# Fitting a helical minibinder to the phosphocarrier protein HPr

A patch of exposed hydrophobic side chains bordered by positive charges poses two problems for a binder. It has to cover the greasy middle closely, and it has to accommodate the arginines and lysines at the rim. This site on the phosphocarrier protein HPr, from an unclassified Anaerotruncus, is such a patch.

Target sequence: MKEFHYTIRDELGLHARPASLLVKKAGELSSRIVVVKKGRKVDARRLFGVMSLGIRCGDAIKFKLEGPKEEEEAELLKRFCENTF

Starting binder, 94 residues: NKEIDELFDKFKEAAELLMEEVKKVDSSDDDSESDIDFLEWILDNLEDLDDFLDKLAKKADKKQEKKRKEIQKIVDKAKKFVEKVIEKKKKKLQ

Backbone model:
Amino acid sequence: MKEFHYTIRDELGLHARPASLLVKKAGELSSRIVVVKKGRKVDARRLFGVMSLGIRCGDAIKFKLEGPKEEEEAELLKRFCENTF
Amino acid sequence: NKEIDELFDKFKEAAELLMEEVKKVDSSDDDSESDIDFLEWILDNLEDLDDFLDKLAKKADKKQEKKRKEIQKIVDKAKKFVEKVIEKKKKKLQ
Repeated sequence: MKEFHYTIRDELGLHARPASLLVKKAGELSSRIVVVKKGRKVDARRLFGVMSLGIRCGDAIKFKLEGPKEEEEAELLKRFCENTF
Repeated sequence: NKEIDELFDKFKEAAELLMEEVKKVDSSDDDSESDIDFLEWILDNLEDLDDFLDKLAKKADKKQEKKRKEIQKIVDKAKKFVEKVIEKKKKKLQ
């Protein structure tokens, strides 16, 4: 299992557009990906689950990846976050 | 309860965004098999939203219940449209 923290930079938070991009990216990866905010965990491939977390600009969240490619995909996902929200 | 209102607003926006993506696929002829996979993914996510709306109905006040019902109508319409587009695309693959 690989995990990392990320702080949301998007002024509107993880709203519909960046949330859909995240969910689509998670679907392209082989790892099982979970988004964590304040102890609440959701599958990163479930758009409305992710949006139910109510993530705002400046919020710190955690990603957990499990799979044979977890290390490389954690790095890919981290760069994706930095470029997207 | 400000958080619940914001959540409903975000859900509505996302449902409308998914509807826009379905419309793009409906008008495209590029790759019907890949389109069907994407449409089925959209449908699965709309079914998740149904479940969230059901859960939130138990906690919503009168104002929020109006918003929930509005979003439910959007979701119901979107699911029917996605199903129609899936059927149309499947016929083209025959």

No experimental measurements were used, so every structure and binding effect here is a computational prediction.

On the target, one helical stretch supplied A16, R17, S20, V23 and K24, another supplied L47, F48, G49, M51 and S52, and loops added H15, R45 and R46. The starting binder approached with its first two helices, surrounding target F48 with F11, A14, L18, N45, L49 and F52. Each variant was made from the best design so far, called the working design, and compared with it.

## D48->E

Given D48->E, the binder was predicted to bind HPr less well. In helix 2, the binder's D48 had formed a salt bridge with target R46, whereas glutamate merely rested against that arginine. The charge was the same, so the extra methylene probably put the carboxylate out of position. The starting binder remained the working design.

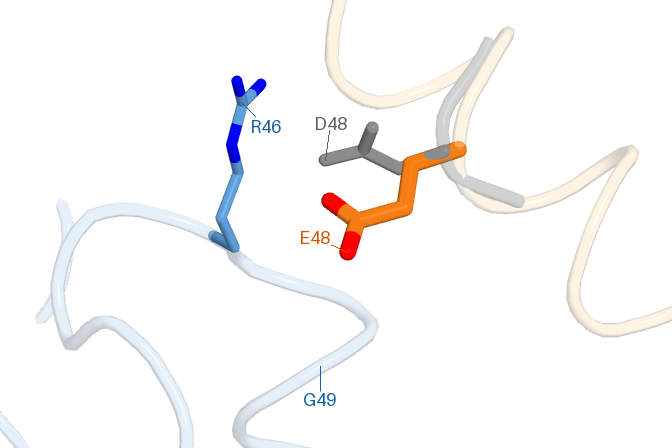
D48->E beside target R46 and G49, with the old side chain in gray, the new one in orange and target residues in blue. These views use one predicted model apiece and draw its polar contacts as dashes; some don't hold up in repeat predictions, and the text doesn't count them.

## K10->V + A14->L

For binding, K10->V + A14->L was computed to be highly detrimental. In helix 1, K10 had leaned on target M51, and A14 had sat against target A16, F48 and M51. The variant could not be placed on HPr with confidence, so its contacts were unknown. Leucine may have been too large for alanine's space, though the lysine changed too. Neither mutation was kept.

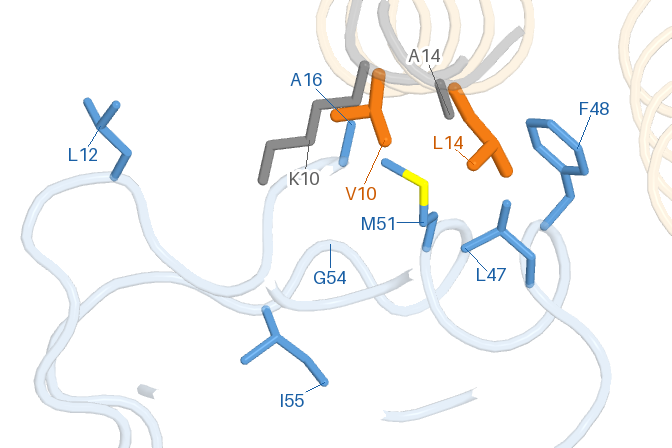
K10->V + A14->L laid onto the earlier design's pose, near target A16, L47, F48 and M51.

## A14->V + D48->Y

The model suggested that A14->V + D48->Y greatly weakened the interface. Again, no trustworthy bound arrangement emerged. Valine put a branched side chain where alanine had met target A16, F48 and M51, while tyrosine removed the charge that had paired with target R46. Either could have done the damage, and both were dropped.

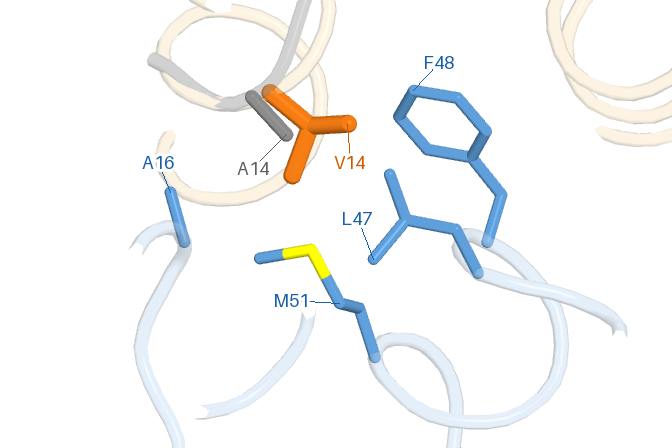
A14->V laid onto the earlier design's pose, among target A16, L47, F48 and M51.

## L7->D

The L7->D variant was predicted to bind less tightly than the working design. Near the start of helix 1, L7 had lain against target S52, but aspartate found no stable partner. Binder F38 picked up target K24, while several contacts disappeared, including the salt bridge from binder E6 to target R56. A short, charged side chain was probably a poor substitute for leucine's nonpolar surface, and L7 stayed.

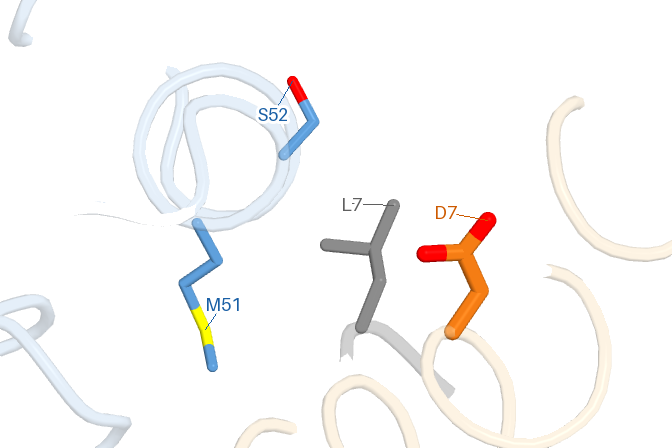
L7->D next to target M51 and S52.

## A14->G

With A14->G, the binder was expected to bind HPr better. Glycine only grazed target A16, F48 and M51, which alanine had pressed against. Farther along the interface, however, binder E21 gained a salt bridge to target K24, and binder F38 met the same lysine.

Glycine usually costs helix stability, but removing the methyl group may have let the helix settle more comfortably on the target. That reading also fit the poor results for the pairs containing leucine or valine here. G14 entered the working design.

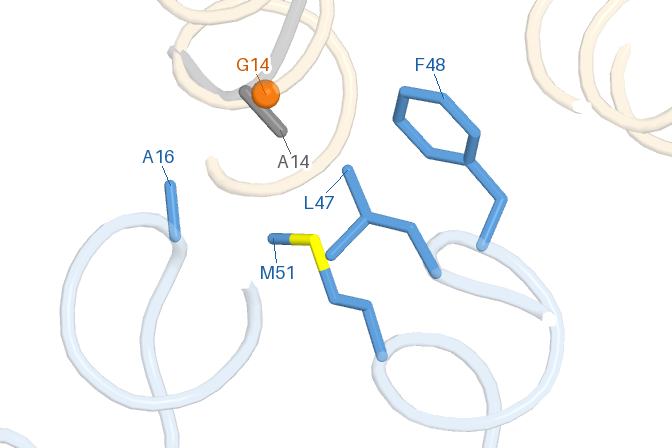
A14->G facing target A16, L47, F48 and M51.

## K10->Q + F52->R

In terms of predicted binding, K10->Q + F52->R was about neutral. Binder K10 had touched target M51 and hydrogen-bonded to the backbone of target I55. Glutamine instead met target H15 and bonded to the backbone of target A16.

In helix 2, F52 had covered target F48, G49 and S52. Arginine kept the F48 contact but brought a positive charge close to target R46. The mutations may have offset each other, or both may have mattered little. The working design was unchanged.

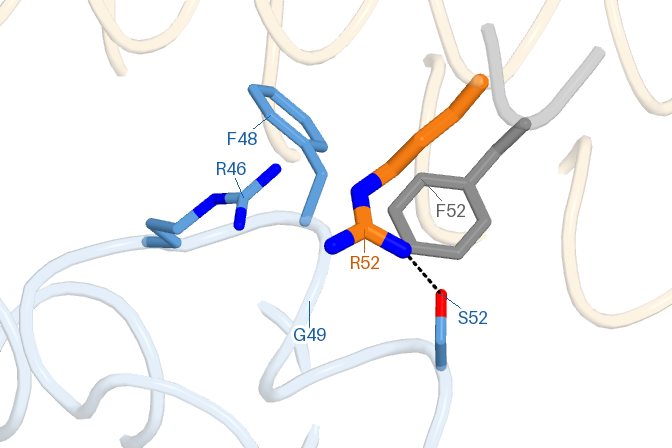
F52->R near target R46, F48, G49 and S52.

## E13->D + L49->A

According to the model, E13->D + L49->A left the interface about as strong as before. In helix 1, E13 had rested on target A16, which the shorter aspartate scarcely reached. In helix 2, alanine still touched target F48, as leucine had. Leucine's full bulk therefore seemed dispensable, at least in this pairing. Neither mutation was carried forward.

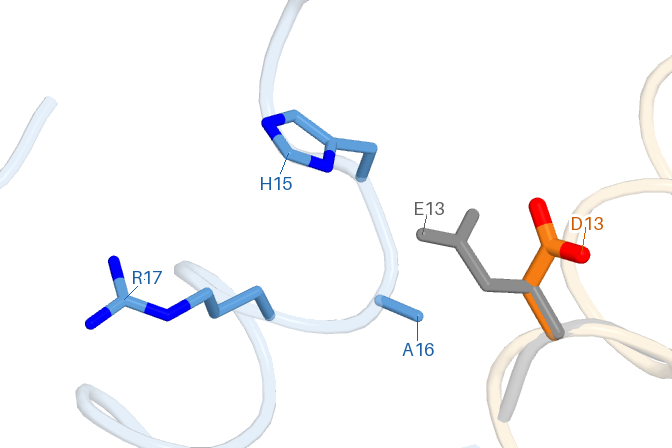
E13->D beside target H15, A16 and R17.

## N45->Q

The N45->Q variant was computed to bind more tightly than the working design. Both amides, at this helix 2 position, hydrogen-bonded to the backbone of target L47 and lay against target F48, so the contacts alone did not explain the gain. Glutamine's longer reach may have improved the bond geometry, and it generally suits a helix better than asparagine. Q45 joined G14 in the working design.

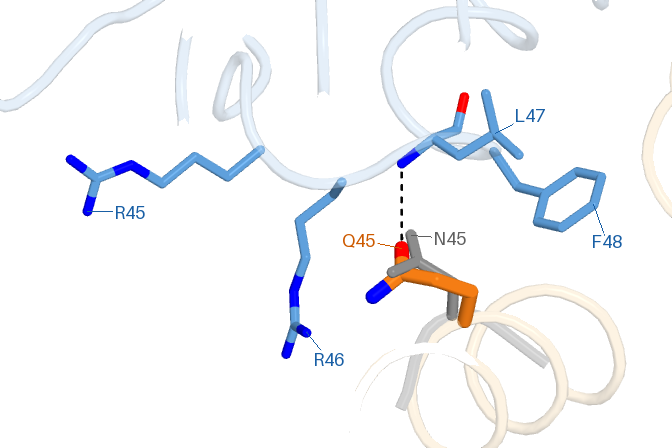
N45->Q alongside target R45, R46, L47 and F48.

## L17->F + V75->A

Once given L17->F + V75->A, the binder was predicted to bind better. In helix 1, L17 had been touching target A16 and S20, and phenylalanine extended that coverage to target R17. Position 75, in helix 3, had no lasting contact with HPr before or after.

Binder E13 gained a hydrogen bond to the backbone of target A16 and a contact with target M51, and binder W41 reached target S20. Some contacts were lost, including the salt bridge from binder E6 to target R56. The ring was a plausible contributor, but this pair alone could not assign credit. Both mutations entered the working design.

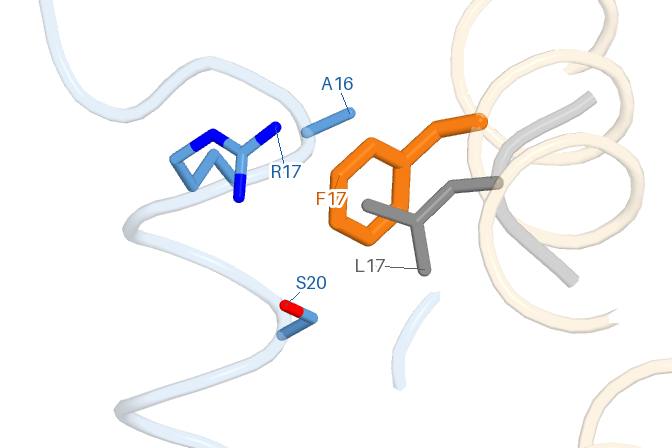
L17->F against target A16, R17 and S20.

## L49->Y

As far as modelled binding went, L49->Y was detrimental. Tyrosine touched target F48 just as leucine had, but the surroundings shifted. Binder D44 gained a salt bridge to target R46, while binder E13, F38 and F52 lost contacts with target M51, K24 and R46, respectively. The larger, more polar side chain may have disturbed how the helices sat, and L49 was retained.

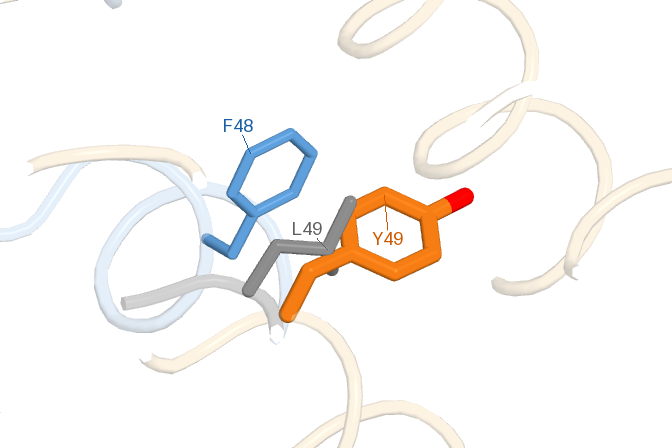
L49->Y next to target F48.

## F17->L

The model indicated that F17->L weakened the interface. Leucine still reached target A16, R17 and S20, but binder E13 lost its hydrogen bond to target A16 and its contact with target M51. Because A75 remained in place, this reversal isolated a contribution from phenylalanine, whose broad ring probably fit the surface better. F17 stayed.

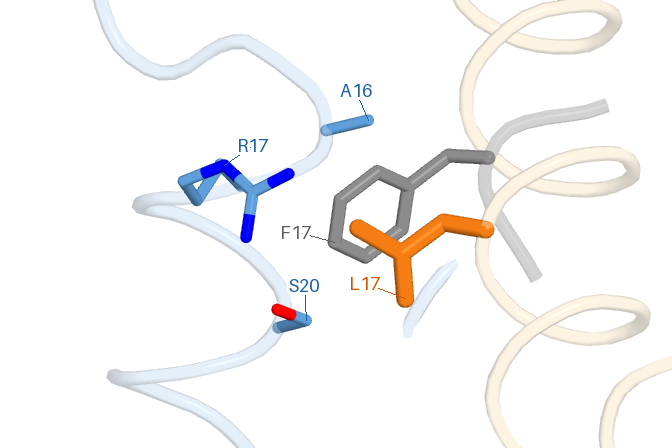
F17->L over target A16, R17 and S20.

## F52->M + E65->D

The F52->M + E65->D variant was expected to bind about as tightly as the working design. Binder F52 had by then spanned target R46, F48 and G49, and methionine kept only F48. Binder K55 also no longer sat near the like-charged target R46, which may have compensated. Position 65, in helix 3, made no consistent target contact with either acid. The pair was not adopted.

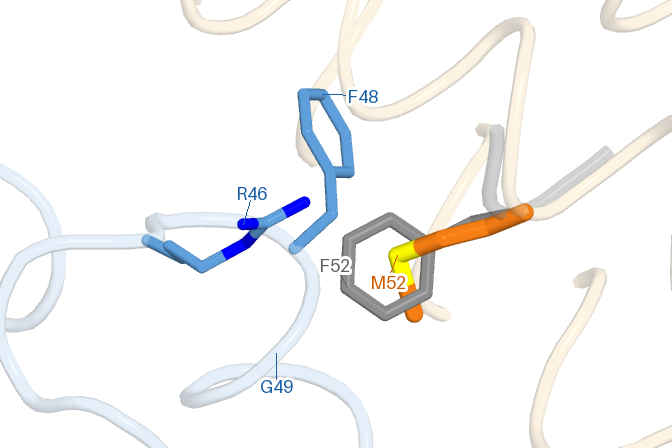
F52->M near target R46, F48 and G49.

## L49->K

With L49->K, the binder was predicted to bind HPr less well. Lysine gave up leucine's contact with target F48 and found no dependable replacement. Binder L46 reached F48 and binder D44 paired with target R46, but binder F11, W41 and F52 all lost contacts. A charged side chain seemed ill suited to this spot beside an aromatic ring, so the working design kept leucine.

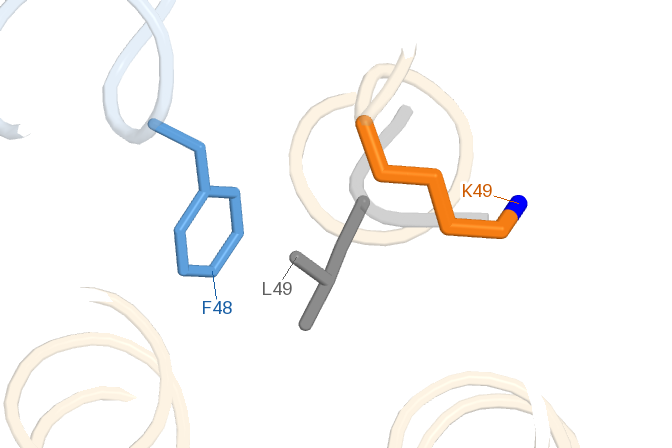
L49->K beside target F48.

## F17->D + W41->Q

For predicted binding, F17->D + W41->Q was severely detrimental. Aspartate hardly brushed target A16, R17 and S20, all previously covered by phenylalanine. In helix 2, W41 had stretched across target S20, V23 and K24, whereas glutamine made no persistent contact. Binder E13 also lost its hydrogen bond to target A16.

Replacing both rings with smaller polar groups probably left this target helix largely uncovered, though the loss could not be divided between them. Both aromatics stayed.

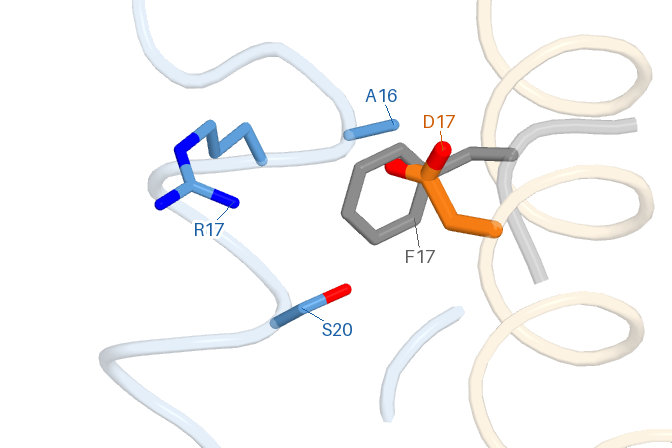
F17->D facing target A16, R17 and S20.

## F52->M

In the model, F52->M alone left the strength of the interface essentially intact. As before, methionine held on to target F48 and let go of target R46 and G49, and binder K55 was no longer close to that arginine. The match with the earlier pair suggested that E65->D had mattered little and that position 52 did not require a ring. The working design kept F52.

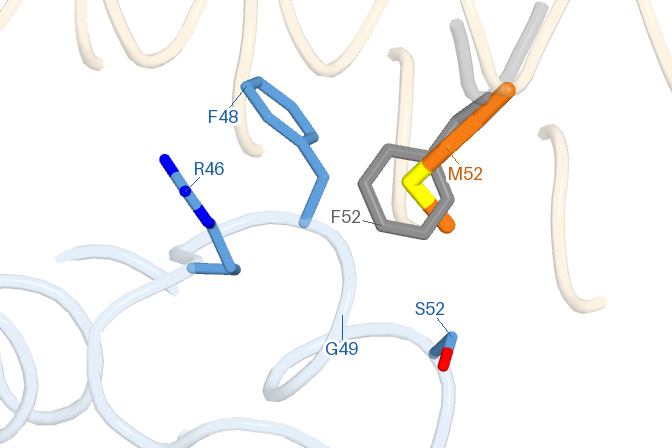
F52->M among target R46, F48, G49 and S52.

## Q45->I + L49->V

The Q45->I + L49->V variant was computed to bind far less tightly than the working design. Binder Q45 had been hydrogen-bonding to the backbone of target R45 and L47. Isoleucine touched target L47 and F48, but its side chain could form no such bonds. Valine preserved position 49's contact with target F48.

Losing the amide was a plausible cause, although two beta-branched residues a turn apart could also have strained helix 2. Neither mutation was kept.

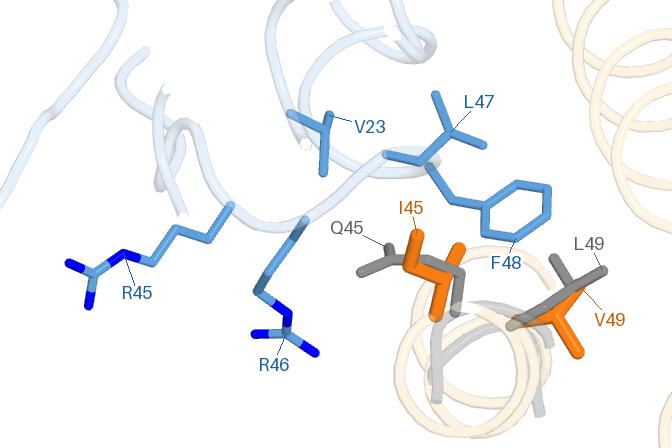
Q45->I + L49->V near target V23, R45, R46, L47 and F48.

## A15->W

Given A15->W, the binder was expected to bind less well. In helix 1, A15 had only skimmed target F48, and the much larger tryptophan did no more. Binder F11 lost target S52, while binder K10 and D48 gained contacts with target M51 and R46. These shifts did not clearly explain the decline, and A15 stayed.

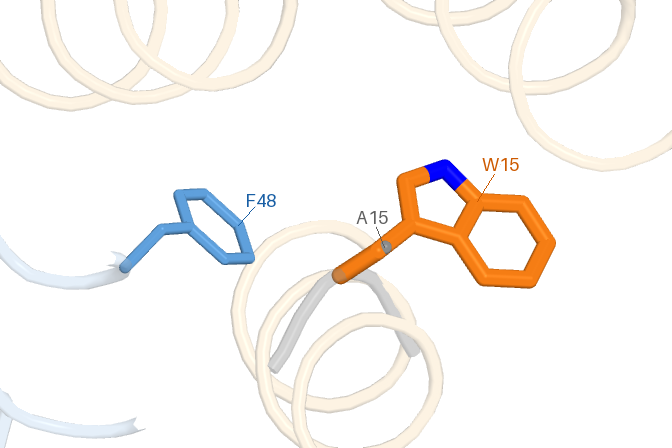
A15->W beside target F48.

## The final design

The best design overall carried A14->G + L17->F + N45->Q + V75->A. It was predicted to bind far better than the starting binder, with a confidently modelled interface.

Final sequence: NKEIDELFDKFKEGAEFLMEEVKKVDSSDDDSESDIDFLEWILDQLEDLDDFLDKLAKKADKKQEKKRKEIQKIADKAKKFVEKVIEKKKKKLQ

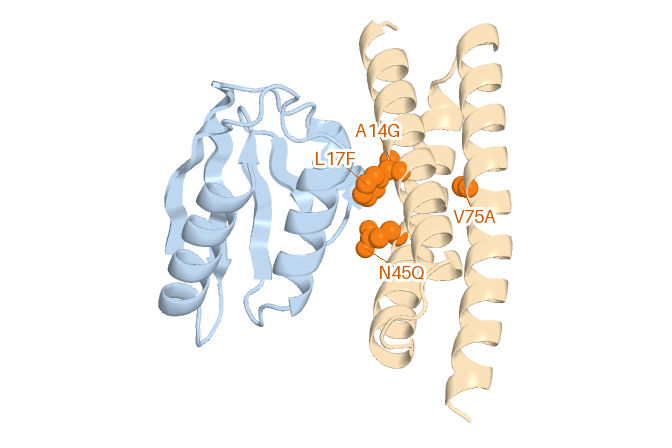
The whole final complex, with the target in pale blue, the binder in pale orange and the side chains that differ from the start as orange spheres.

## What this target wants from a binder

The predictions favored a nonpolar collar around target F48, formed by binder F11, L18, L49 and F52, with L7 against target S52. F11 and L18 were never varied, so their case rested on contacts alone. Position 52 accepted methionine, while position 49 appeared to suit a modest nonpolar side chain. Position 14 did best with glycine, which left room for target A16, F48 and M51.

Along the target helix running from A16 to K24, the predictions favored broad aromatic cover from binder F17 and W41, although W41 was changed only in a pair. On the polar side, they favored glutamine at binder position 45 to bond with the target backbone, and aspartate at binder position 48 to pair with target R46.

They argued against aspartate at binder position 7, tryptophan at 15, glutamate at 48, and lysine or tyrosine at 49. With less certainty, since the evidence came from paired mutations, they also argued against larger side chains at 14, small polar replacements for the rings at 17 and 41, and giving up the amide at 45.